Mutating a minibinder against a SufBD core domain protein

A lone histidine is the only aromatic residue in this binding site, which otherwise consists largely of strands joined by an acidic loop. The target is the SUF system FeS cluster assembly SufBD core domain-containing protein from Candidatus Beckwithbacteria, and the binder was a 63-residue minibinder. All structures and outcomes described here are predictions from modelling, and none was checked by experiment.

Target sequence: MKWQVLKPTKANYYLPVEGNLGLVILAKSGKSEIIIDLDKEGKHALILGLVDSDQQDNLELIVTTIHNAPNTHAETMIYGLVRDRAQVQIKGLIQIKKQAQRVTDFLTERILLLSDQSRAIAEPELEIEADEVRASHAATVASIDKDERFYLMSRGVTGVQAEQLIVSGFINQVINRIDDVKIRQQVCLMLKK

Starting binder sequence: NPPIRLSITNAEAEVVRTRSGTTIDAVIPKDPDGSALDPDVEVPRLRFEFDPDGRLVRVEELR

Computed backbone of the complex, before any changes:
Amino acid sequence: MKWQVLKPTKANYYLPVEGNLGLVILAKSGKSEIIIDLDKEGKHALILGLVDSDQQDNLELIVTTIHNAPNTHAETMIYGLVRDRAQVQIKGLIQIKKQAQRVTDFLTERILLLSDQSRAIAEPELEIEADEVRASHAATVASIDKDERFYLMSRGVTGVQAEQLIVSGFINQVINRIDDVKIRQQVCLMLKK
Amino acid sequence: NPPIRLSITNAEAEVVRTRSGTTIDAVIPKDPDGSALDPDVEVPRLRFEFDPDGRLVRVEELR
Repeated sequence: MKWQVLKPTKANYYLPVEGNLGLVILAKSGKSEIIIDLDKEGKHALILGLVDSDQQDNLELIVTTIHNAPNTHAETMIYGLVRDRAQVQIKGLIQIKKQAQRVTDFLTERILLLSDQSRAIAEPELEIEADEVRASHAATVASIDKDERFYLMSRGVTGVQAEQLIVSGFINQVINRIDDVKIRQQVCLMLKK
Repeated sequence: NPPIRLSITNAEAEVVRTRSGTTIDAVIPKDPDGSALDPDVEVPRLRFEFDPDGRLVRVEELR
């Protein structure tokens, strides 16, 4: 699998899958559509989105996976942290064309709201024309689980430390999918800054 | 099978399609704020079965 990291600065990106693709998207603000095109038979993509929006950031992110060939596979995980007064809209779109038989695709969108004033929408969408498909989507927009926070605090950590642990666990679900050590280290450094 | 367009926020859905029809398994929250994804709140898992003409032929509650 060939890995690449994308920090969107343009409105539109088009990424045909030439060899199996690992993609990390690091997004904070602005408006971008990223199209991943599975146009060659038997190819697969792992698409990992990390959203880190704060202050008064406004983000619109569309990640579109198109299956144009048979026996293709994709998995998309877009996890977002939304703080302060930031507003985030994430759309994960899976399109499976008529010719793309025997396709599997899994889309997960999870947004963690860290402030009462933060706002987010997670919009998963499946468009299926083919006859042999297994596809799923899940989308959640939620604040920190109060029971999880209280449990950690009962174990001797502060509220701030409990939040940091929950946020770390949330982000690591995505980071742990990066099987290239150098890319994982690069992404971790970019998230700290 | 006819084309499908499915979009459900704060929910989970899995589509399995064969030449014999389509099955959609879904967990759909009763409350639009997404509280149905809380593990302490029991939300039924539903199975929708469609024939190759796109007609709904069965709805079943799963455990």

The starting design paired backbone to backbone with two stretches of the target. Its first strand ran along target L126 and I128, and its second followed the target from D131 to A139, passing the histidine, H137. Each variant was built on the current lead, initially this design, and compared with it.

1. Mutating V to I at position 27, P to L at position 44 and R to Q at position 63 gave a variant that ranked higher. None of these residues touched the target consistently, before or after. Elsewhere, binder S35 gained a hydrogen bond to target T140, and binder L37 settled against target R110. The effect may have come indirectly through the fold, since leucine usually suits a strand better than proline, but no single mutation could be credited. All three were carried forward.

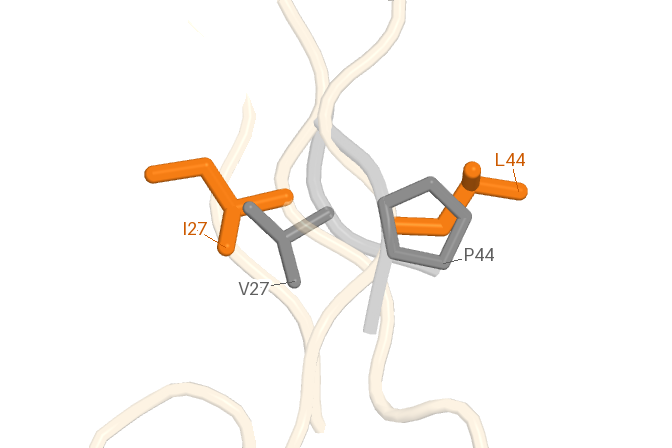
V to I at position 27 and P to L at position 44, with old side chains gray and new ones orange; target residues, blue in the close-ups, are too distant to appear here. Throughout, dashed lines are the polar contacts of just the one model drawn; the text goes by what most predictions agree on, which may be fewer bonds.

2. The combination of R to Y at position 17, T to N at position 18 and S to H at position 35 ranked far worse. In the lead, R17 had hydrogen bonded to the backbone of target A130, rested against D131 and paired with V133. T18 had continued the pairing with target D131, and S35 had bonded to T140. The variant could not be placed reliably on the target, so its contacts were unknown.

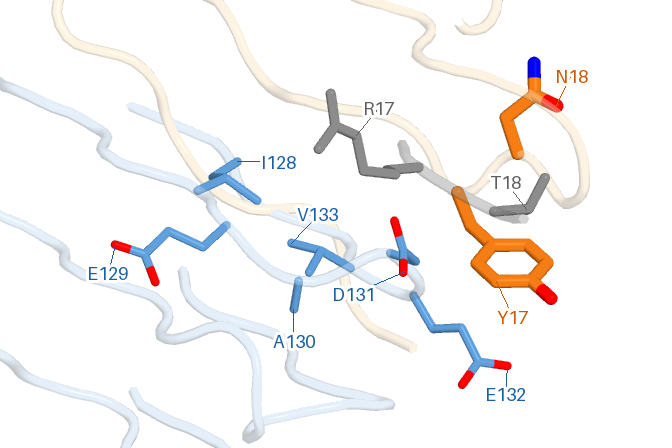
R to Y at position 17 and T to N at position 18, overlaid on the earlier pose beside target I128 to V133.

3. Changing L to D at position 6 was predicted to weaken binding. The first-strand backbone pairing with target L126 survived, and the aspartate added a hydrogen bond and close contact with H137. Binder I8 and L37 also gained contacts, while N1 lost its backbone bond to target D131. One reading is that the cost of placing a charge near the hydrophobic L126 outweighed the new interactions.

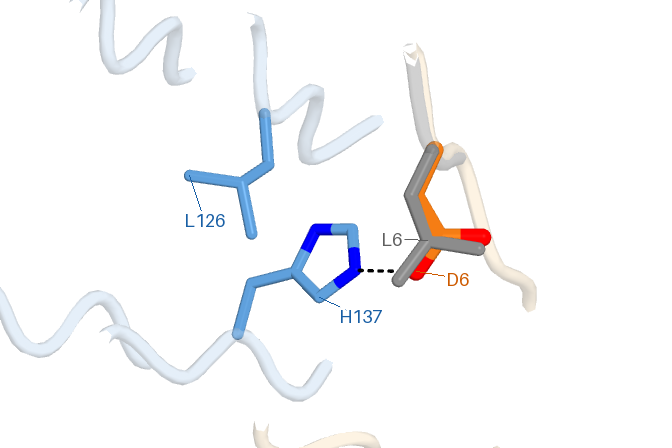
L to D at position 6, with target L126 and H137.

4. With N to A at position 1, S to Q at position 7 and I to T at position 8, the design ranked lower. N1 had hydrogen bonded to target D131, and S7 to the backbone of P124, whereas their replacements only grazed the target. T8 lay against target H137, as isoleucine had, and added a hydrogen bond to it. Binder R19 lost its salt bridge to target E132. The lost polar contacts plausibly outweighed the gains, which included new packing by binder E14 and L37.

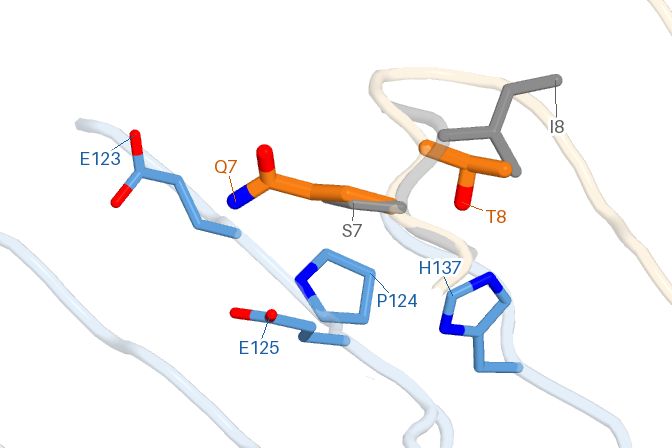
S to Q at position 7 and I to T at position 8, with target E123, P124, E125 and H137.

5. A single mutation, A to G at position 11, was predicted to strengthen binding. Both residues made the same backbone pairing with target A139, so the contacts did not explain the gain. Removing the methyl group may have eased crowding or let the start of the second strand adopt a more comfortable shape. G11 became part of the current lead.

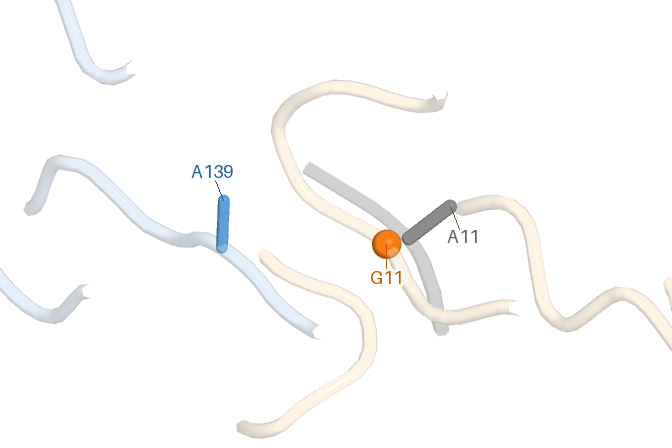
A to G at position 11, with target A139.

6. A variant carrying L to T at position 6, N to W at position 10 and R to N at position 17 ranked much lower. Modelling gave no dependable complex. In the lead, N10 had only brushed target A139 and T140, whereas L6 and R17 had paired with L126 and V133. Asparagine lacks the reach and charge of arginine, which may have mattered beside the acidic loop, although the other mutations could also have been responsible.

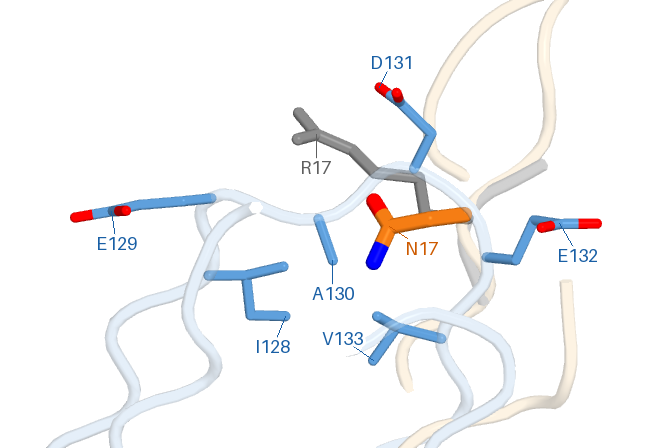
R to N at position 17, overlaid on the earlier pose near target A130, D131 and V133.

7. Introducing R to Y at position 5, E to P at position 14 and V to F at position 15 made the ranking far worse. No trustworthy binding arrangement emerged. R5 had formed salt bridges with target E125 and E127, E14 had formed one with R134, and V15 had nestled against L126 and I128. Each mutation carried a chemical risk: tyrosine removed a complementary charge, proline removed another and tends to disrupt strands, and phenylalanine might not fit the space occupied by valine.

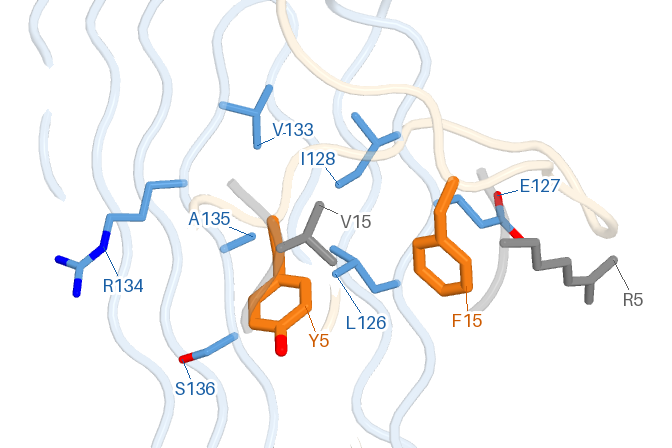
V to F at position 15 and R to Y at position 5, overlaid on the earlier pose with target L126, E127, I128 and A135.

8. Replacing V with M at position 16 left the ranking about the same. Methionine lay against target R134 just as valine had, suggesting that the longer side chain found nothing further to engage. The current lead kept V16.

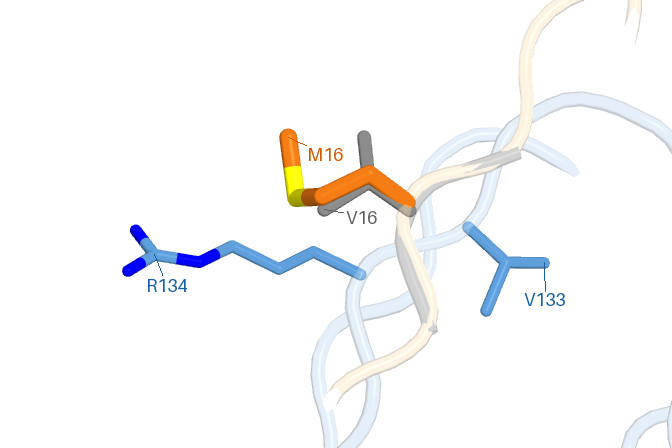
V to M at position 16, with target V133 and R134.

9. Together, G to F at position 11, A to H at position 13 and R to Y at position 17 ranked far lower. The lead's residues had paired with target A139, H137 and V133, respectively, but the variant's position on the target was uncertain. Rings in place of two very small residues may have obstructed the close approach of the strands, and the arginine's hydrogen bond to target A130 was also at stake.

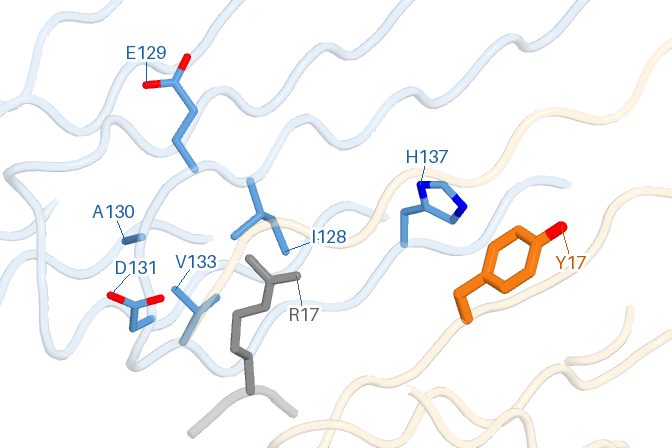
R to Y at position 17, overlaid on the earlier pose with target A130, D131, V133 and H137.

10. The mutation V to G at position 15 ranked far worse on its own. Valine had paired with the backbone of target A135 while its side chain met L126 and I128, linking the two target stretches. With glycine, no credible complex was obtained. The likely explanation is that it removed this hydrophobic contact and made the middle of the strand more flexible.

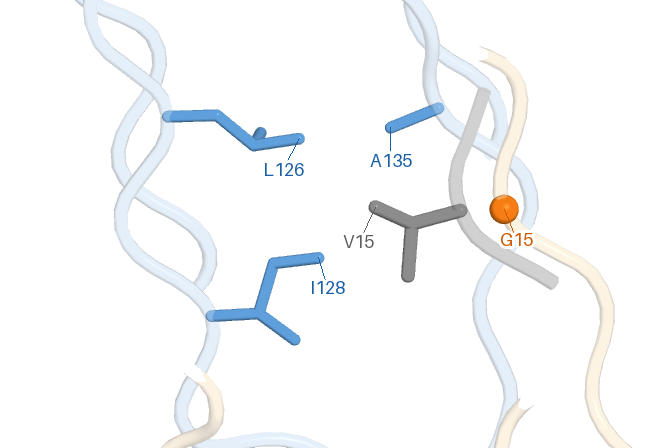
V to G at position 15, overlaid on the earlier pose with target L126, I128 and A135.

11. Exchanging V for I at position 16 made little difference to predicted binding. Isoleucine only skimmed target V133 and R134, whereas valine had rested against R134. Taken with the methionine result, this suggested that the precise fit here contributed little. V16 again remained.

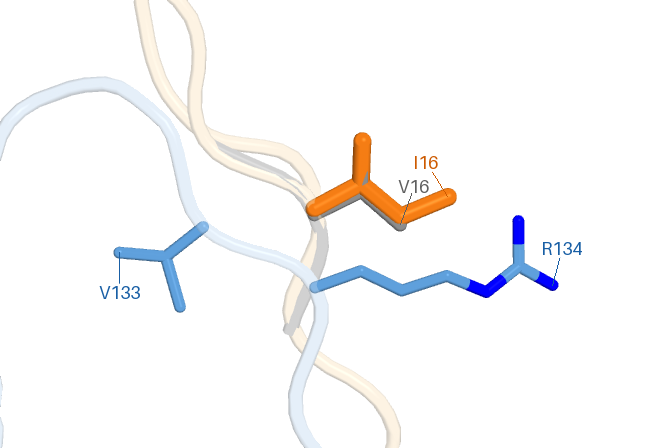
V to I at position 16, with target V133 and R134.

12. The variant with E to Q at position 12, A to V at position 26 and S to D at position 35 ranked better. Q12 lay against target A138 as glutamate had, and position 26 remained without a lasting target contact. D35 traded serine's hydrogen bond to target T140 for a salt bridge with R110 and packing against T140 and A142. This charge pairing was the most visible candidate for the gain, although it was not tested alone. All three mutations entered the current lead.

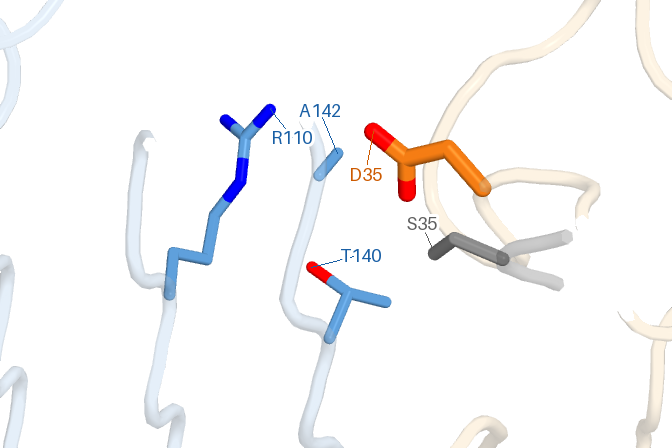
S to D at position 35, with target R110, T140 and A142.

13. Substituting R with V at position 17 was predicted to weaken binding greatly. Valine preserved the backbone pairing with target V133 and touched both V133 and D131, but the hydrogen bond to A130 disappeared. Binder T18 also lost its pairing with target D131, and R19 its salt bridge to E132, while P3 gained contact with E129. The long, positively charged arginine thus appeared to hold this end of the strand against the acidic loop, a role consistent with the earlier tyrosine and asparagine variants.

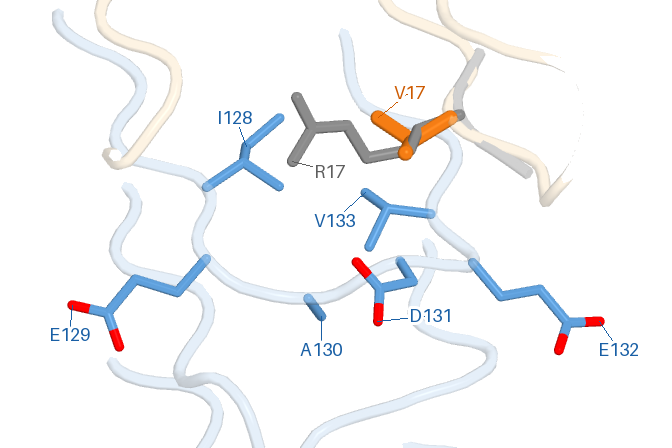
R to V at position 17, with target A130, D131, E132 and V133.

14. Combining S to M at position 7, D to T at position 35 and L to W at position 37 lowered the ranking. M7 lost serine's hydrogen bond to the backbone of target P124, and T35 gave up the salt bridge to R110, retaining only slight contact with T140 and A142. W37 still met target R110 and T140 but no longer A138, while binder I8 gained packing against H137. The larger hydrophobic side chains apparently did not make up for the lost polar interactions.

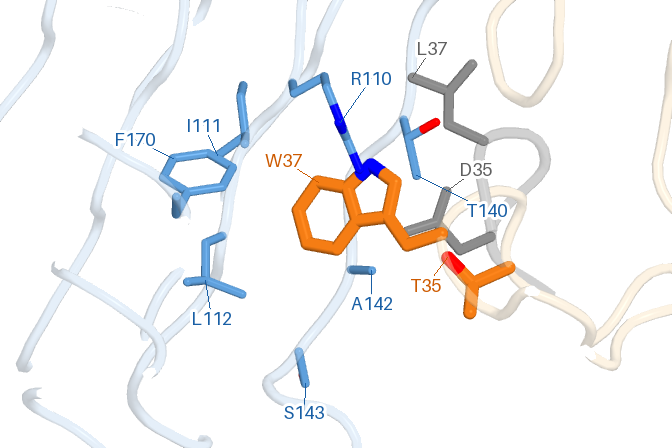
L to W at position 37 and D to T at position 35, with target R110, T140 and A142 among their neighbours.

15. A design with I to V at position 4, E to I at position 14 and D to Y at position 35 ranked much worse. Its placement was too uncertain to assign contacts. I4 had paired with the backbone of target I128, which valine could in principle also do. E14 and D35 had formed salt bridges with target R134 and R110, so removing both acids was the more plausible, though unproven, cause.

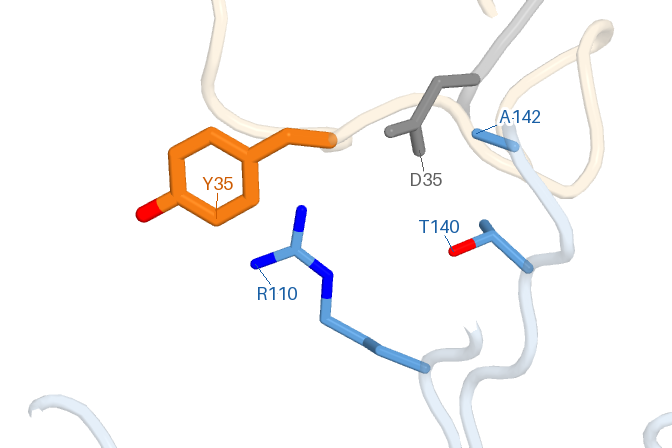
D to Y at position 35, overlaid on the earlier pose with target R110, T140 and A142.

16. Mutating I to H at position 8, G to V at position 11 and R to L at position 17 produced a far lower ranking. The model did not settle on a reliable complex. In the lead, the backbones of I8 and G11 had bonded to target H137 and A139. Valine added bulk where glycine had been preferred to alanine, and leucine could not reproduce the arginine's hydrogen bond to target A130. Either might have contributed, as might the histidine.

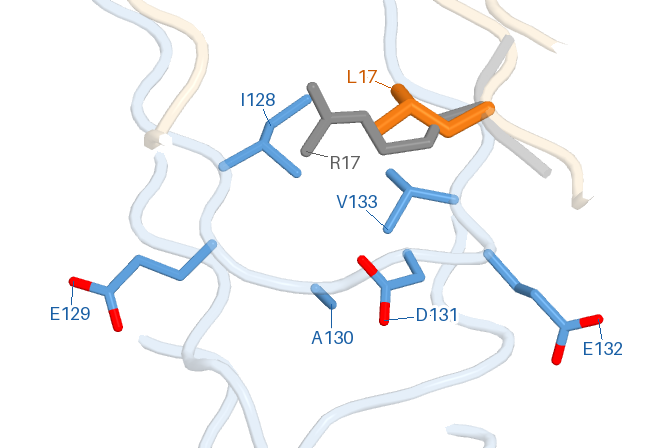
R to L at position 17, with target A130, D131, E132 and V133.

The best design overall was variant 12, which ranked far better than the start and had a confidently predicted interface. It carried G11, Q12, V26, I27, D35, L44 and Q63.

Final binder sequence: NPPIRLSITNGQAEVVRTRSGTTIDVIIPKDPDGDALDPDVEVLRLRFEFDPDGRLVRVEELQ

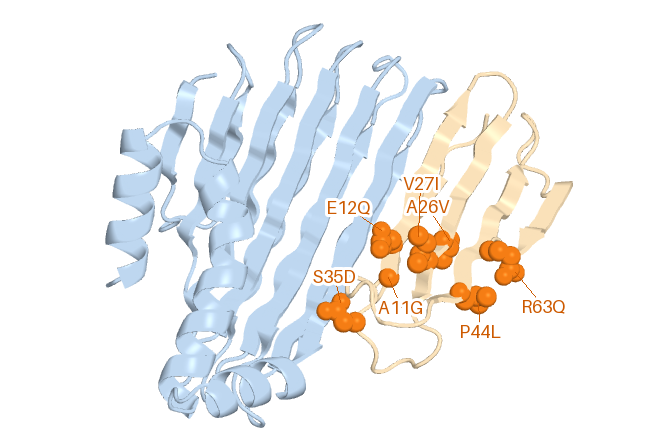
The final complex, with the target pale blue, the binder pale orange and side chains that differ from the start shown as orange spheres.

For this target, the predictions favor a binder that pairs with both exposed stretches: positions 4 and 6 with target I128 and L126, and positions 11, 13, 15, 17 and 18 with A139, H137, A135, V133 and D131. Single mutations gave the clearest preferences. These were a compact hydrophobic valine at position 15 against target L126 and I128, arginine at position 17 reaching the acidic loop, glycine over alanine at position 11, and leucine over aspartate at position 6. Position 16 tolerated valine, methionine or isoleucine.

With less certainty, because the mutations came in groups, the predictions favor complementary charges: binder R5 beside target E125 and E127, E14 beside R134, and D35 beside R110. They also favor a small hydrogen-bonding serine at position 7, near target P124. The changes to avoid are stripping the side chain from position 15, replacing the arginine at 17 and, probably, adding bulk at 11 or 13 or giving up salt bridges. New hydrogen bonds to target H137 did not by themselves make a design rank higher.